Side-chain substitutions in a nanobody against a DUF6916 protein

The surface covered by this nanobody was a largely nonpolar patch on a DUF6916 domain-containing protein from Pseudomonadota. It was made up of a short helix near the amino terminus, part of an adjoining strand, and a loop from further along the chain that displayed proline, valine, leucine and alanine in a row.

Target sequence: MHPSLELFTPLLGTDFTVETQAGPVVLRLEGCTEAPRRGLPEQFRAPLSLIFSGPRQPILAQDNFAVEHPVLAHQVWCIAPVMPPLPGTQGSVATPPDRQRYQVLFA

Starting nanobody sequence: QVQLVESGGGLVQAGGSLRLSCAASGSISGIINRGWYRQAPGKQRELVAAISSRGRTAYADSVKGRFTLSRDNAKNTVYLQMNSLKPEDTAVYYCNVRSSGSYWGQGTQVTVSS

A model of the two together, with the target as the first chain:
Amino acid sequence: MHPSLELFTPLLGTDFTVETQAGPVVLRLEGCTEAPRRGLPEQFRAPLSLIFSGPRQPILAQDNFAVEHPVLAHQVWCIAPVMPPLPGTQGSVATPPDRQRYQVLFA
Amino acid sequence: QVQLVESGGGLVQAGGSLRLSCAASGSISGIINRGWYRQAPGKQRELVAAISSRGRTAYADSVKGRFTLSRDNAKNTVYLQMNSLKPEDTAVYYCNVRSSGSYWGQGTQVTVSS
Repeated sequence: MHPSLELFTPLLGTDFTVETQAGPVVLRLEGCTEAPRRGLPEQFRAPLSLIFSGPRQPILAQDNFAVEHPVLAHQVWCIAPVMPPLPGTQGSVATPPDRQRYQVLFA
Repeated sequence: QVQLVESGGGLVQAGGSLRLSCAASGSISGIINRGWYRQAPGKQRELVAAISSRGRTAYADSVKGRFTLSRDNAKNTVYLQMNSLKPEDTAVYYCNVRSSGSYWGQGTQVTVSS
């Protein structure tokens, strides 16, 4: 699987199942964005960031998890809990305040 | 070479139903999923429904409870039953098969009048 904005943008708002030792946890894709290149030459890909929301409990600690989605082949992603962005941050992806925020980064 | 043949689109009044079909014209190995996407003018293409090779389904929140994806593997065909149609469902609907690459249909227009 080659992660790209074209692959994930149609999947916004859909559910991804993360397998954990305590059973599956369902995350919702809230956003997908490319970070600014900040001088990175054009022949390199811009970083891709996926933002997910999930239940407040259980909270997933940063780790590699198996991830299932009907559109994707089997995936293993590093999923990390992250803080909401500061208010007024341009281009940031919002998550519902009653849900836990996570990020997956692809280089 | 594989072609996806879509049928079933058209004009329908709000509250009505349509059934979309997508038949593959050949063998595709390593299918990960099959499904339907839609794109309305000025909007990004969005997933409507997909079914994995193992039979798991995903639906957009906006269509859950109204649309049902099914498949007939013997005919290499997927169906999208669209019930309780709303004007917001108006879009071009595209069939997709994902394997090592992506196969797309030409698209079929669905128009829901108020």

All structures and binding effects described here were predicted by computation, and none was measured. Residues are numbered sequentially along each chain rather than by an antibody scheme.

In the starting model, the binder's first two complementarity-determining regions, CDR1 and CDR2, covered the target loop from Pro70 to Ala73, while its framework met the helix. Binder Tyr37 lay against target Pro10, and binder Gln44 against target Thr9. Binder Leu47 touched target Leu11 and Val71 and made a backbone-to-backbone hydrogen bond with Pro10. A salt bridge joined binder Lys64 to target Asp15.

Trial 1 made the substitution Ala58Ile in the binder's CDR2, where the alanine rested on target Pro70. Predicted affinity rose, and this variant became the best design so far. The isoleucine kept the Pro70 contact and also reached target Thr14 and His69, although binder Asn33 lost its own contact with Pro70. The larger, branched side chain probably filled space between the target's strand and loop that a methyl group had left empty.

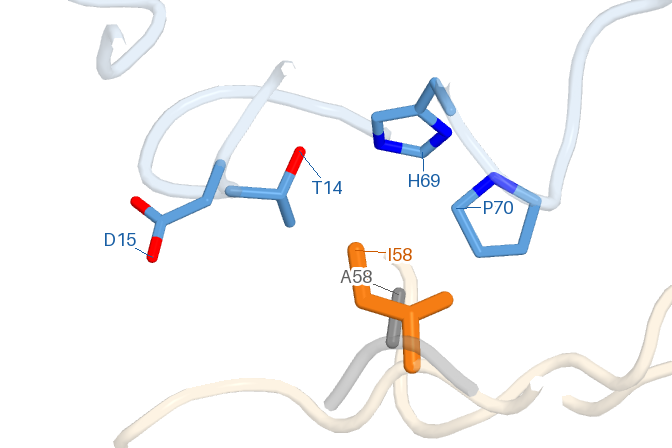
Ala58Ile, with the old side chain in gray, the new one in orange, and target Thr14, Asp15, His69 and Pro70 in blue. Only one of the repeated predictions is pictured each time, with dashes for its possible hydrogen bonds; a bond that most other predictions lack is treated as absent in the text.

With Ile58 carried forward, trial 2 tested Asn33Met in CDR1. The asparagine lay against target Val71 and hydrogen-bonded to its backbone. The modelled interface deteriorated badly, and the binder could no longer be placed on the target with confidence. Methionine may have been too long for a position so close to the target's main chain.

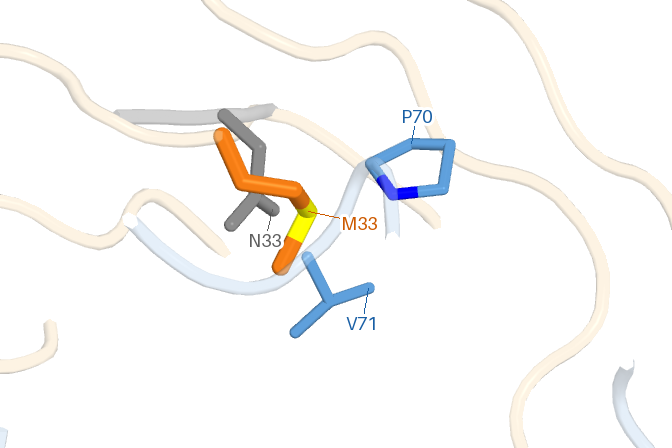
Asn33Met, overlaid on the earlier design's pose, with target Pro70 and Val71.

In trial 3, Ala50Leu enlarged a CDR2 residue that only grazed target Val71. The variant was a far poorer predicted binder than the best design so far. No reliable complex emerged, so the reason remained a guess: the gap beside Val71 may have had room for a methyl group and little more.

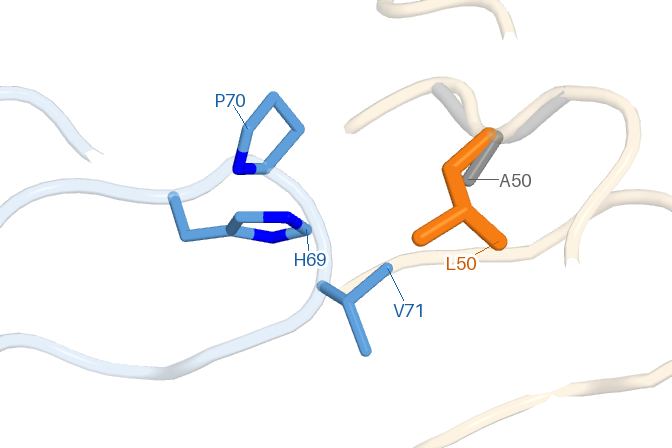
Ala50Leu, superimposed on the earlier pose, beside target His69, Pro70 and Val71.

Trial 4 introduced Ser52Arg, also in CDR2, where the serine sat against target Pro70. Predicted affinity fell steeply, and the model settled on no convincing arrangement of the two proteins. A long, charged side chain was presumably hard to accommodate where a small one had fitted against the proline ring.

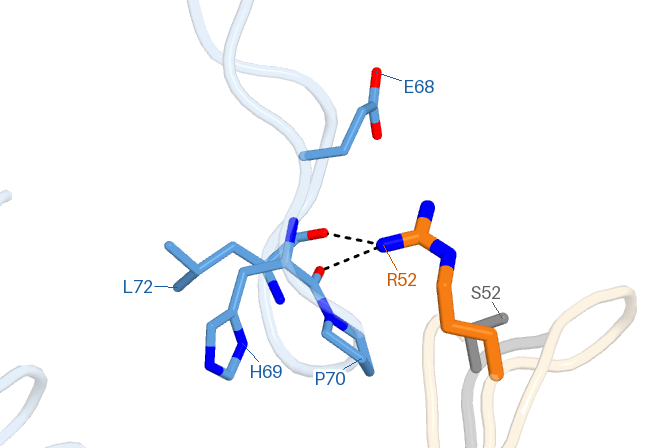
Ser52Arg with target Glu68, His69, Pro70 and Leu72.

Trial 5 moved to CDR3 with Arg98Trp. The arginine made only glancing contact with target Leu7 and Val71. The predicted effect was strongly negative, leaving no dependable picture of the new contacts. Although both target residues were hydrophobic, the rigid indole may not have fitted beside them, or the arginine may have had a role that its contacts did not reveal.

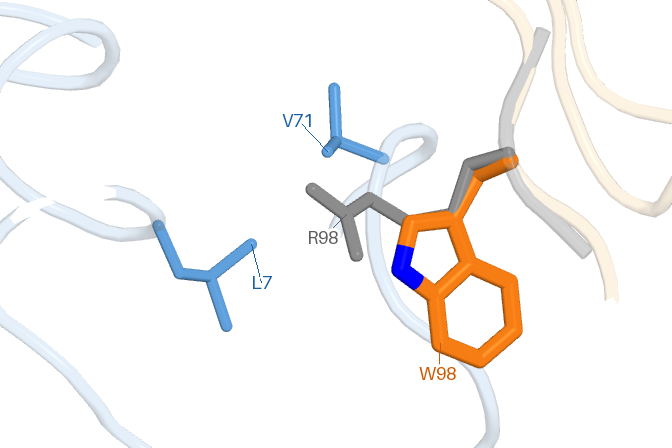
Arg98Trp, placed on the earlier pose, with target Leu7 and Val71.

Trial 6, Asn33Arg, replaced the CDR1 asparagine that touched target Val71 and bonded to its backbone. The modelled interaction got much weaker, and the binder's position became uncertain. Arginine and methionine differ in charge but are both long, which pointed to size as the shared difficulty.

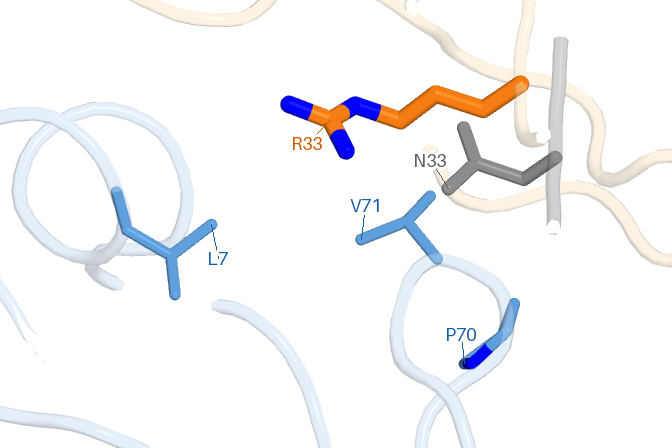
Ser-free view of Asn33Arg with target Leu7, Pro70 and Val71.

In trial 7 the substitution was Ile32Phe, at the CDR1 residue that lay across target Leu72 and Ala73. Predicted affinity dropped far below that of the best design so far, and no trustworthy binding mode was found. Both side chains are hydrophobic, so the likely problem was the shape or bulk of the flat ring.

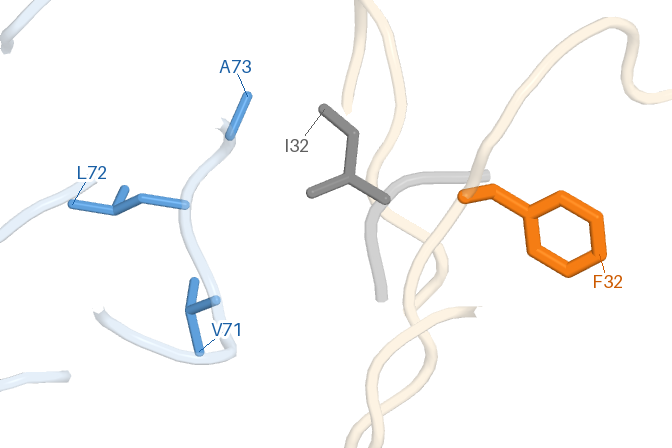
Ile32Phe, overlaid on the earlier pose, with target Val71, Leu72 and Ala73.

Trial 8 tested Ile32Met, exchanging the same partner of target Leu72 and Ala73 for an unbranched residue of similar volume. The modelled interface deteriorated sharply. The methionine lost Leu72 and only brushed Ala73. Taken with the phenylalanine result, this suggested that the compact, branched shape of isoleucine mattered more than hydrophobicity alone.

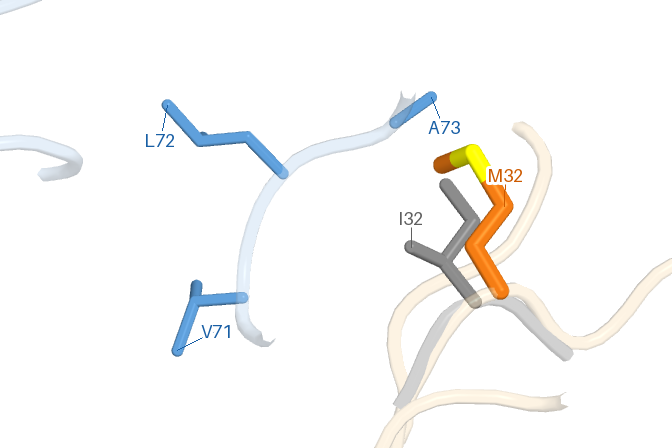
Ile32Met beside target Val71, Leu72 and Ala73.

Trial 9 made Ile58Tyr in CDR2, where the isoleucine spanned target Thr14, His69 and Pro70. This was a much poorer predicted binder, with no well-defined placement on the target. The space between strand and loop was probably too small, or the wrong shape, for a phenol ring.

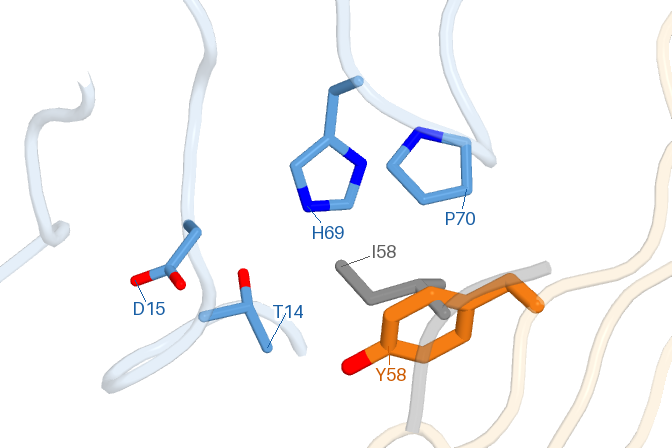
Ile58Tyr with target Thr14, Asp15, His69 and Pro70.

Trial 10, Ile58His, put a smaller ring in place of the isoleucine that touched target Thr14, His69 and Pro70. Predicted affinity fell by a wide margin, and the contacts could not be modelled reliably. Histidine is flat and polar, and it apparently could not reproduce the aliphatic packing, even with target Asp15 nearby as a possible polar partner.

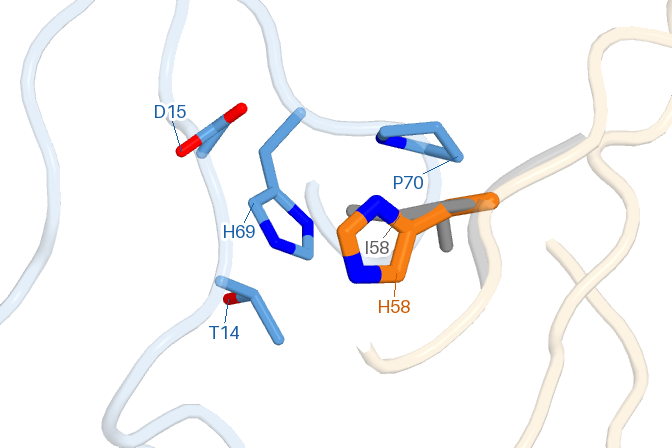
Ile58His, superimposed on the earlier pose, with target Thr14, Asp15, His69 and Pro70.

In trial 11, Ser52Lys replaced the CDR2 serine resting on target Pro70. The modelled interaction became far weaker, and no credible complex was obtained. Lysine is slimmer than arginine but shares its positive charge and much of its length, and either property could have been unwelcome next to the proline.

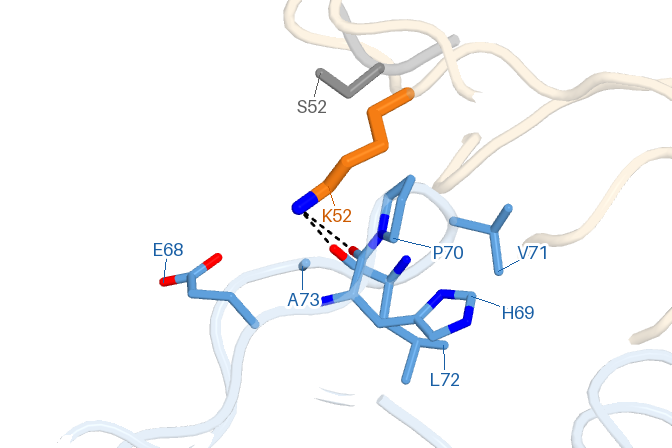
Ser52Lys with target Glu68, His69, Pro70, Val71, Leu72 and Ala73.

Trial 12 introduced Asn33Ala in CDR1, at the asparagine that contacted target Val71 and hydrogen-bonded to its main chain. The modelled interface improved, and the variant, now carrying Asn33Ala + Ala58Ile, became the best design so far. Alanine still lay against Val71, but the hydrogen bond was gone, as was the contact between binder Leu47 and target Val71. The contacts alone therefore did not explain the gain. One possibility was that the asparagine had been a tight fit, or that its hydrogen bond had not repaid the cost of stripping water from the amide.

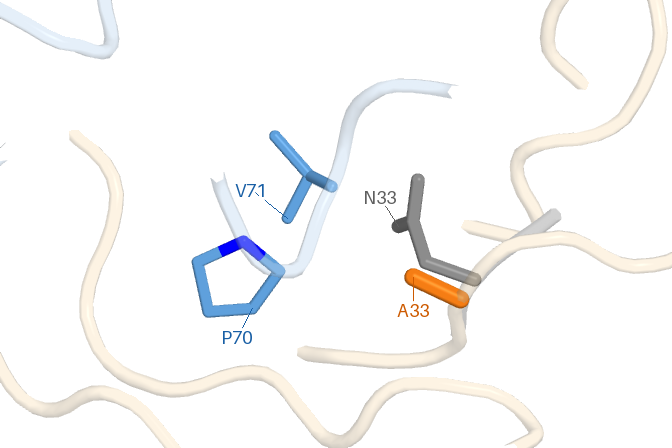
Asn33Ala with target Pro70 and Val71.

Starting from that double variant, trial 13 made Arg56Ser at a CDR2 position in only marginal contact with target Pro70. Predicted affinity was essentially unchanged, and the substitution was not kept. Serine skimmed Pro70 just as arginine had, which suggested that neither the length nor the charge contributed much.

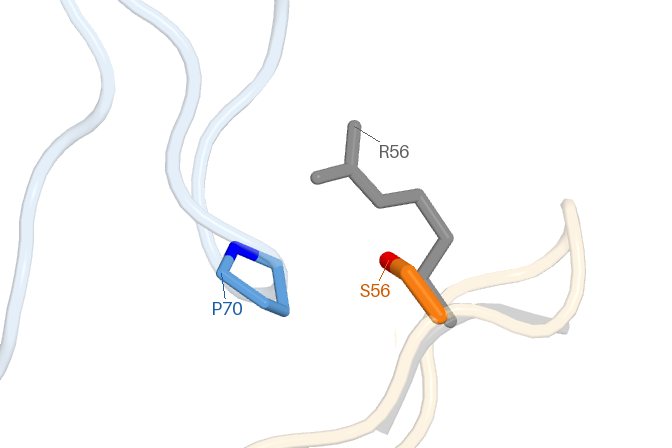
Arg56Ser near target Pro70.

Trial 14 tested Arg56Leu, placing a hydrophobic residue where the arginine grazed target Pro70. The predicted effect was neutral, so the arginine stayed. Leucine likewise made only faint contact with the proline. Charged, polar and nonpolar side chains had now fared alike here, as would be expected at the rim of an interface.

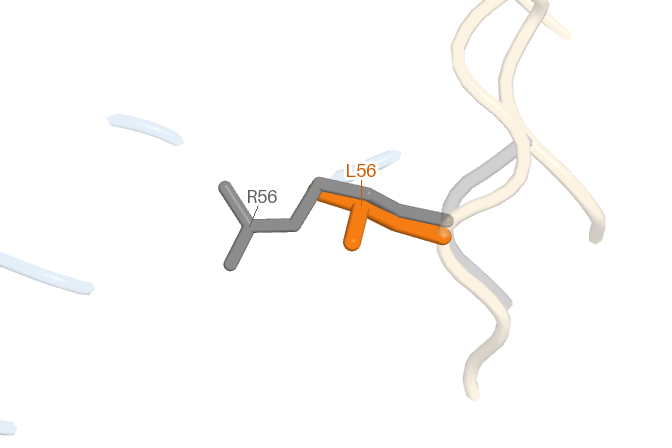
Arg56Leu, with no target residue close enough to be drawn.

In trial 15, Ser52Ile offered target Pro70 a nonpolar neighbor in place of the CDR2 serine that touched it. The modelled interface deteriorated severely, and the binder had no clear position on the target. Because isoleucine is uncharged, charge could not account for all the losses at this site. Excess bulk, or removal of the serine hydroxyl, fitted arginine, lysine and isoleucine alike.

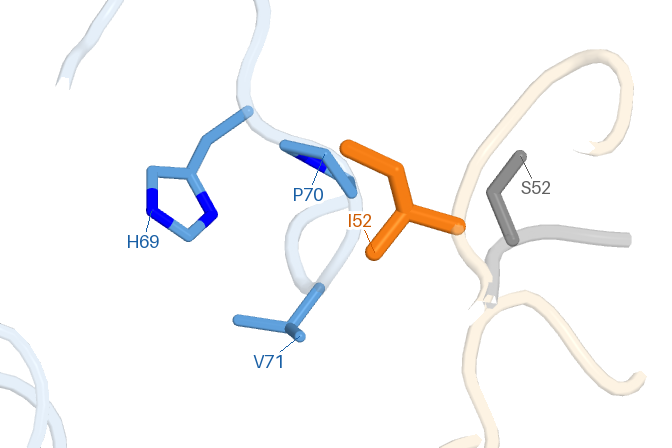
Ser52Ile, placed on the earlier pose, with target His69, Pro70 and Val71.

Trial 16 made Arg98Lys in CDR3. In the best design so far, this arginine lightly touched target Met1, Leu7 and Val71. Predicted affinity fell heavily, and the geometry of the complex was left in doubt. Positive charge was evidently not enough. Such slight contacts did not explain the loss, though the guanidinium group may have helped hold the binder's own CDR3 in shape.

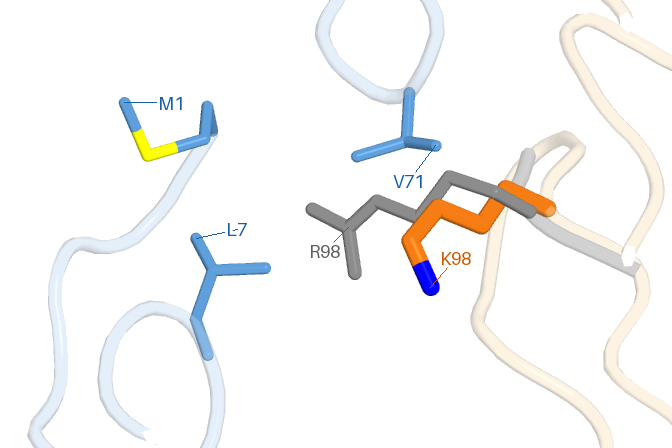
Arg98Lys, overlaid on the earlier pose, with target Met1, Leu7 and Val71.

Trial 17 introduced Ile58Pro at the CDR2 residue bridging target Thr14, His69 and Pro70. The result was a far poorer predicted binder, for which no contacts could be assigned with confidence. Proline has less reach than isoleucine, restricts the backbone and lacks an amide hydrogen, so it may have both given up packing and distorted this part of the nanobody.

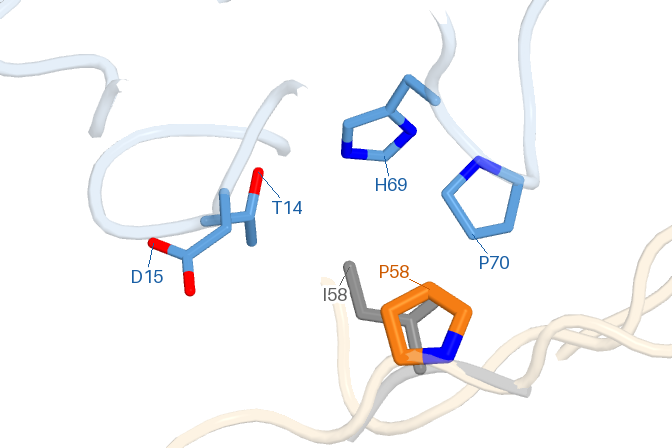
Ile58Pro, superimposed on the earlier pose, with target Thr14, Asp15, His69 and Pro70.

In trial 18, Arg98Asn put a short, neutral amide where the CDR3 arginine brushed target Met1, Leu7 and Val71. The modelled interaction weakened greatly, with no reliable bound structure. An aromatic, a cationic and a small polar replacement had all done badly, which implied a need for something particular to arginine, perhaps its combination of reach and hydrogen bonding.

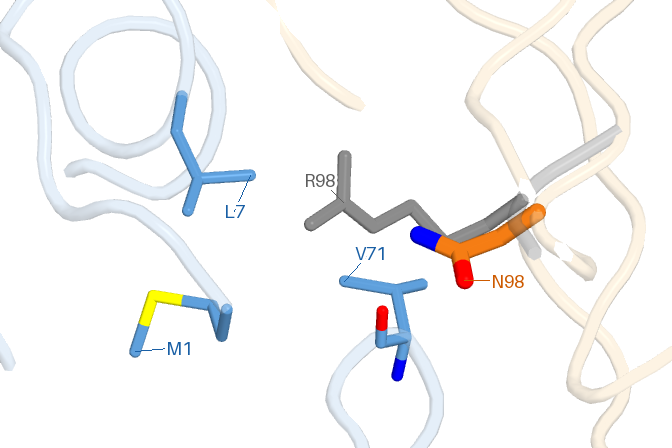
Arg98Asn, placed on the earlier pose, with target Met1, Leu7 and Val71.

Trial 19 tested Ala33Val, adding two methyl groups to the CDR1 residue that sat against target Val71. The predicted effect was large and negative, and the model could not place the binder securely. Valine branches right next to the backbone, whereas asparagine branches one carbon further out. A cramped site would explain why alanine was preferred and asparagine tolerated, while wide valine and long methionine and arginine were not.

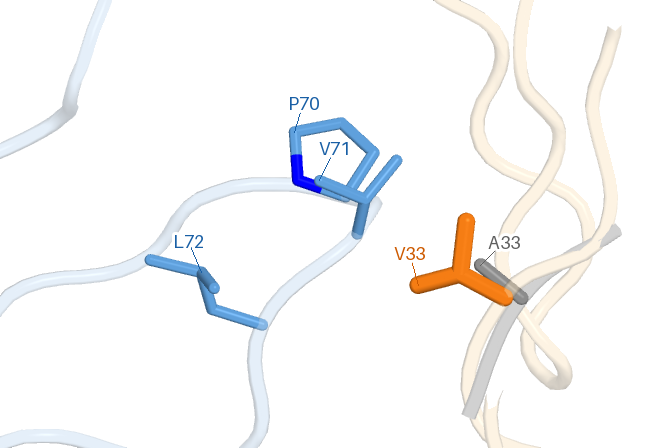
Ala33Val, overlaid on the earlier pose, with target Pro70, Val71 and Leu72.

The best design overall was Asn33Ala + Ala58Ile, a far better predicted binder than the starting nanobody.

Final sequence: QVQLVESGGGLVQAGGSLRLSCAASGSISGIIARGWYRQAPGKQRELVAAISSRGRTIYADSVKGRFTLSRDNAKNTVYLQMNSLKPEDTAVYYCNVRSSGSYWGQGTQVTVSS

Its interface was modelled with confidence. Binder Asp61 formed a salt bridge with target Arg28, while the starting bridge between binder Lys64 and target Asp15 was absent. Neither difference could be traced to a particular substitution.

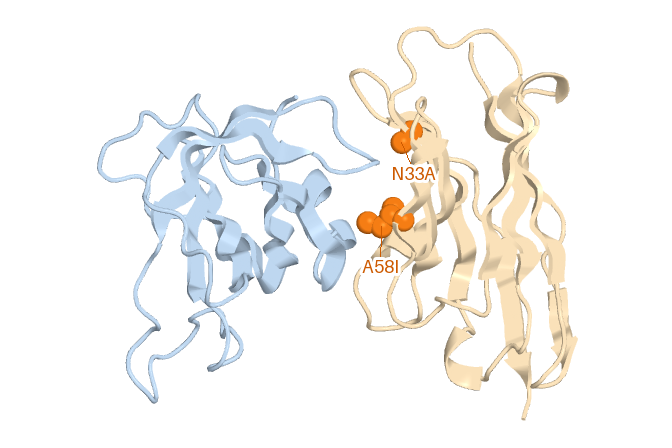
The whole final complex, with the target in pale blue, the binder in pale orange, and the side chains changed by Asn33Ala + Ala58Ile as orange spheres.

For this target, the predictions favored compact, closely fitting side chains around the loop from His69 to Ala73. On the binder, that meant branched aliphatic Ile58 against target Thr14, His69 and Pro70, and Ile32 against target Leu72 and Ala73. Between them it meant small residues: Ala33 and Ala50 beside target Val71, and Ser52 on target Pro70. Binder Tyr37, Gln44 and Leu47 covered the target helix, although their preferences were never tested. Binder Arg98 was worth keeping despite its light contacts, whereas position 56 accepted both serine and leucine. The changes to avoid, by these predictions, were rings at position 58, phenylalanine or methionine at 32, any of the tested replacements of Arg98, and added bulk at 33, 50 or 52.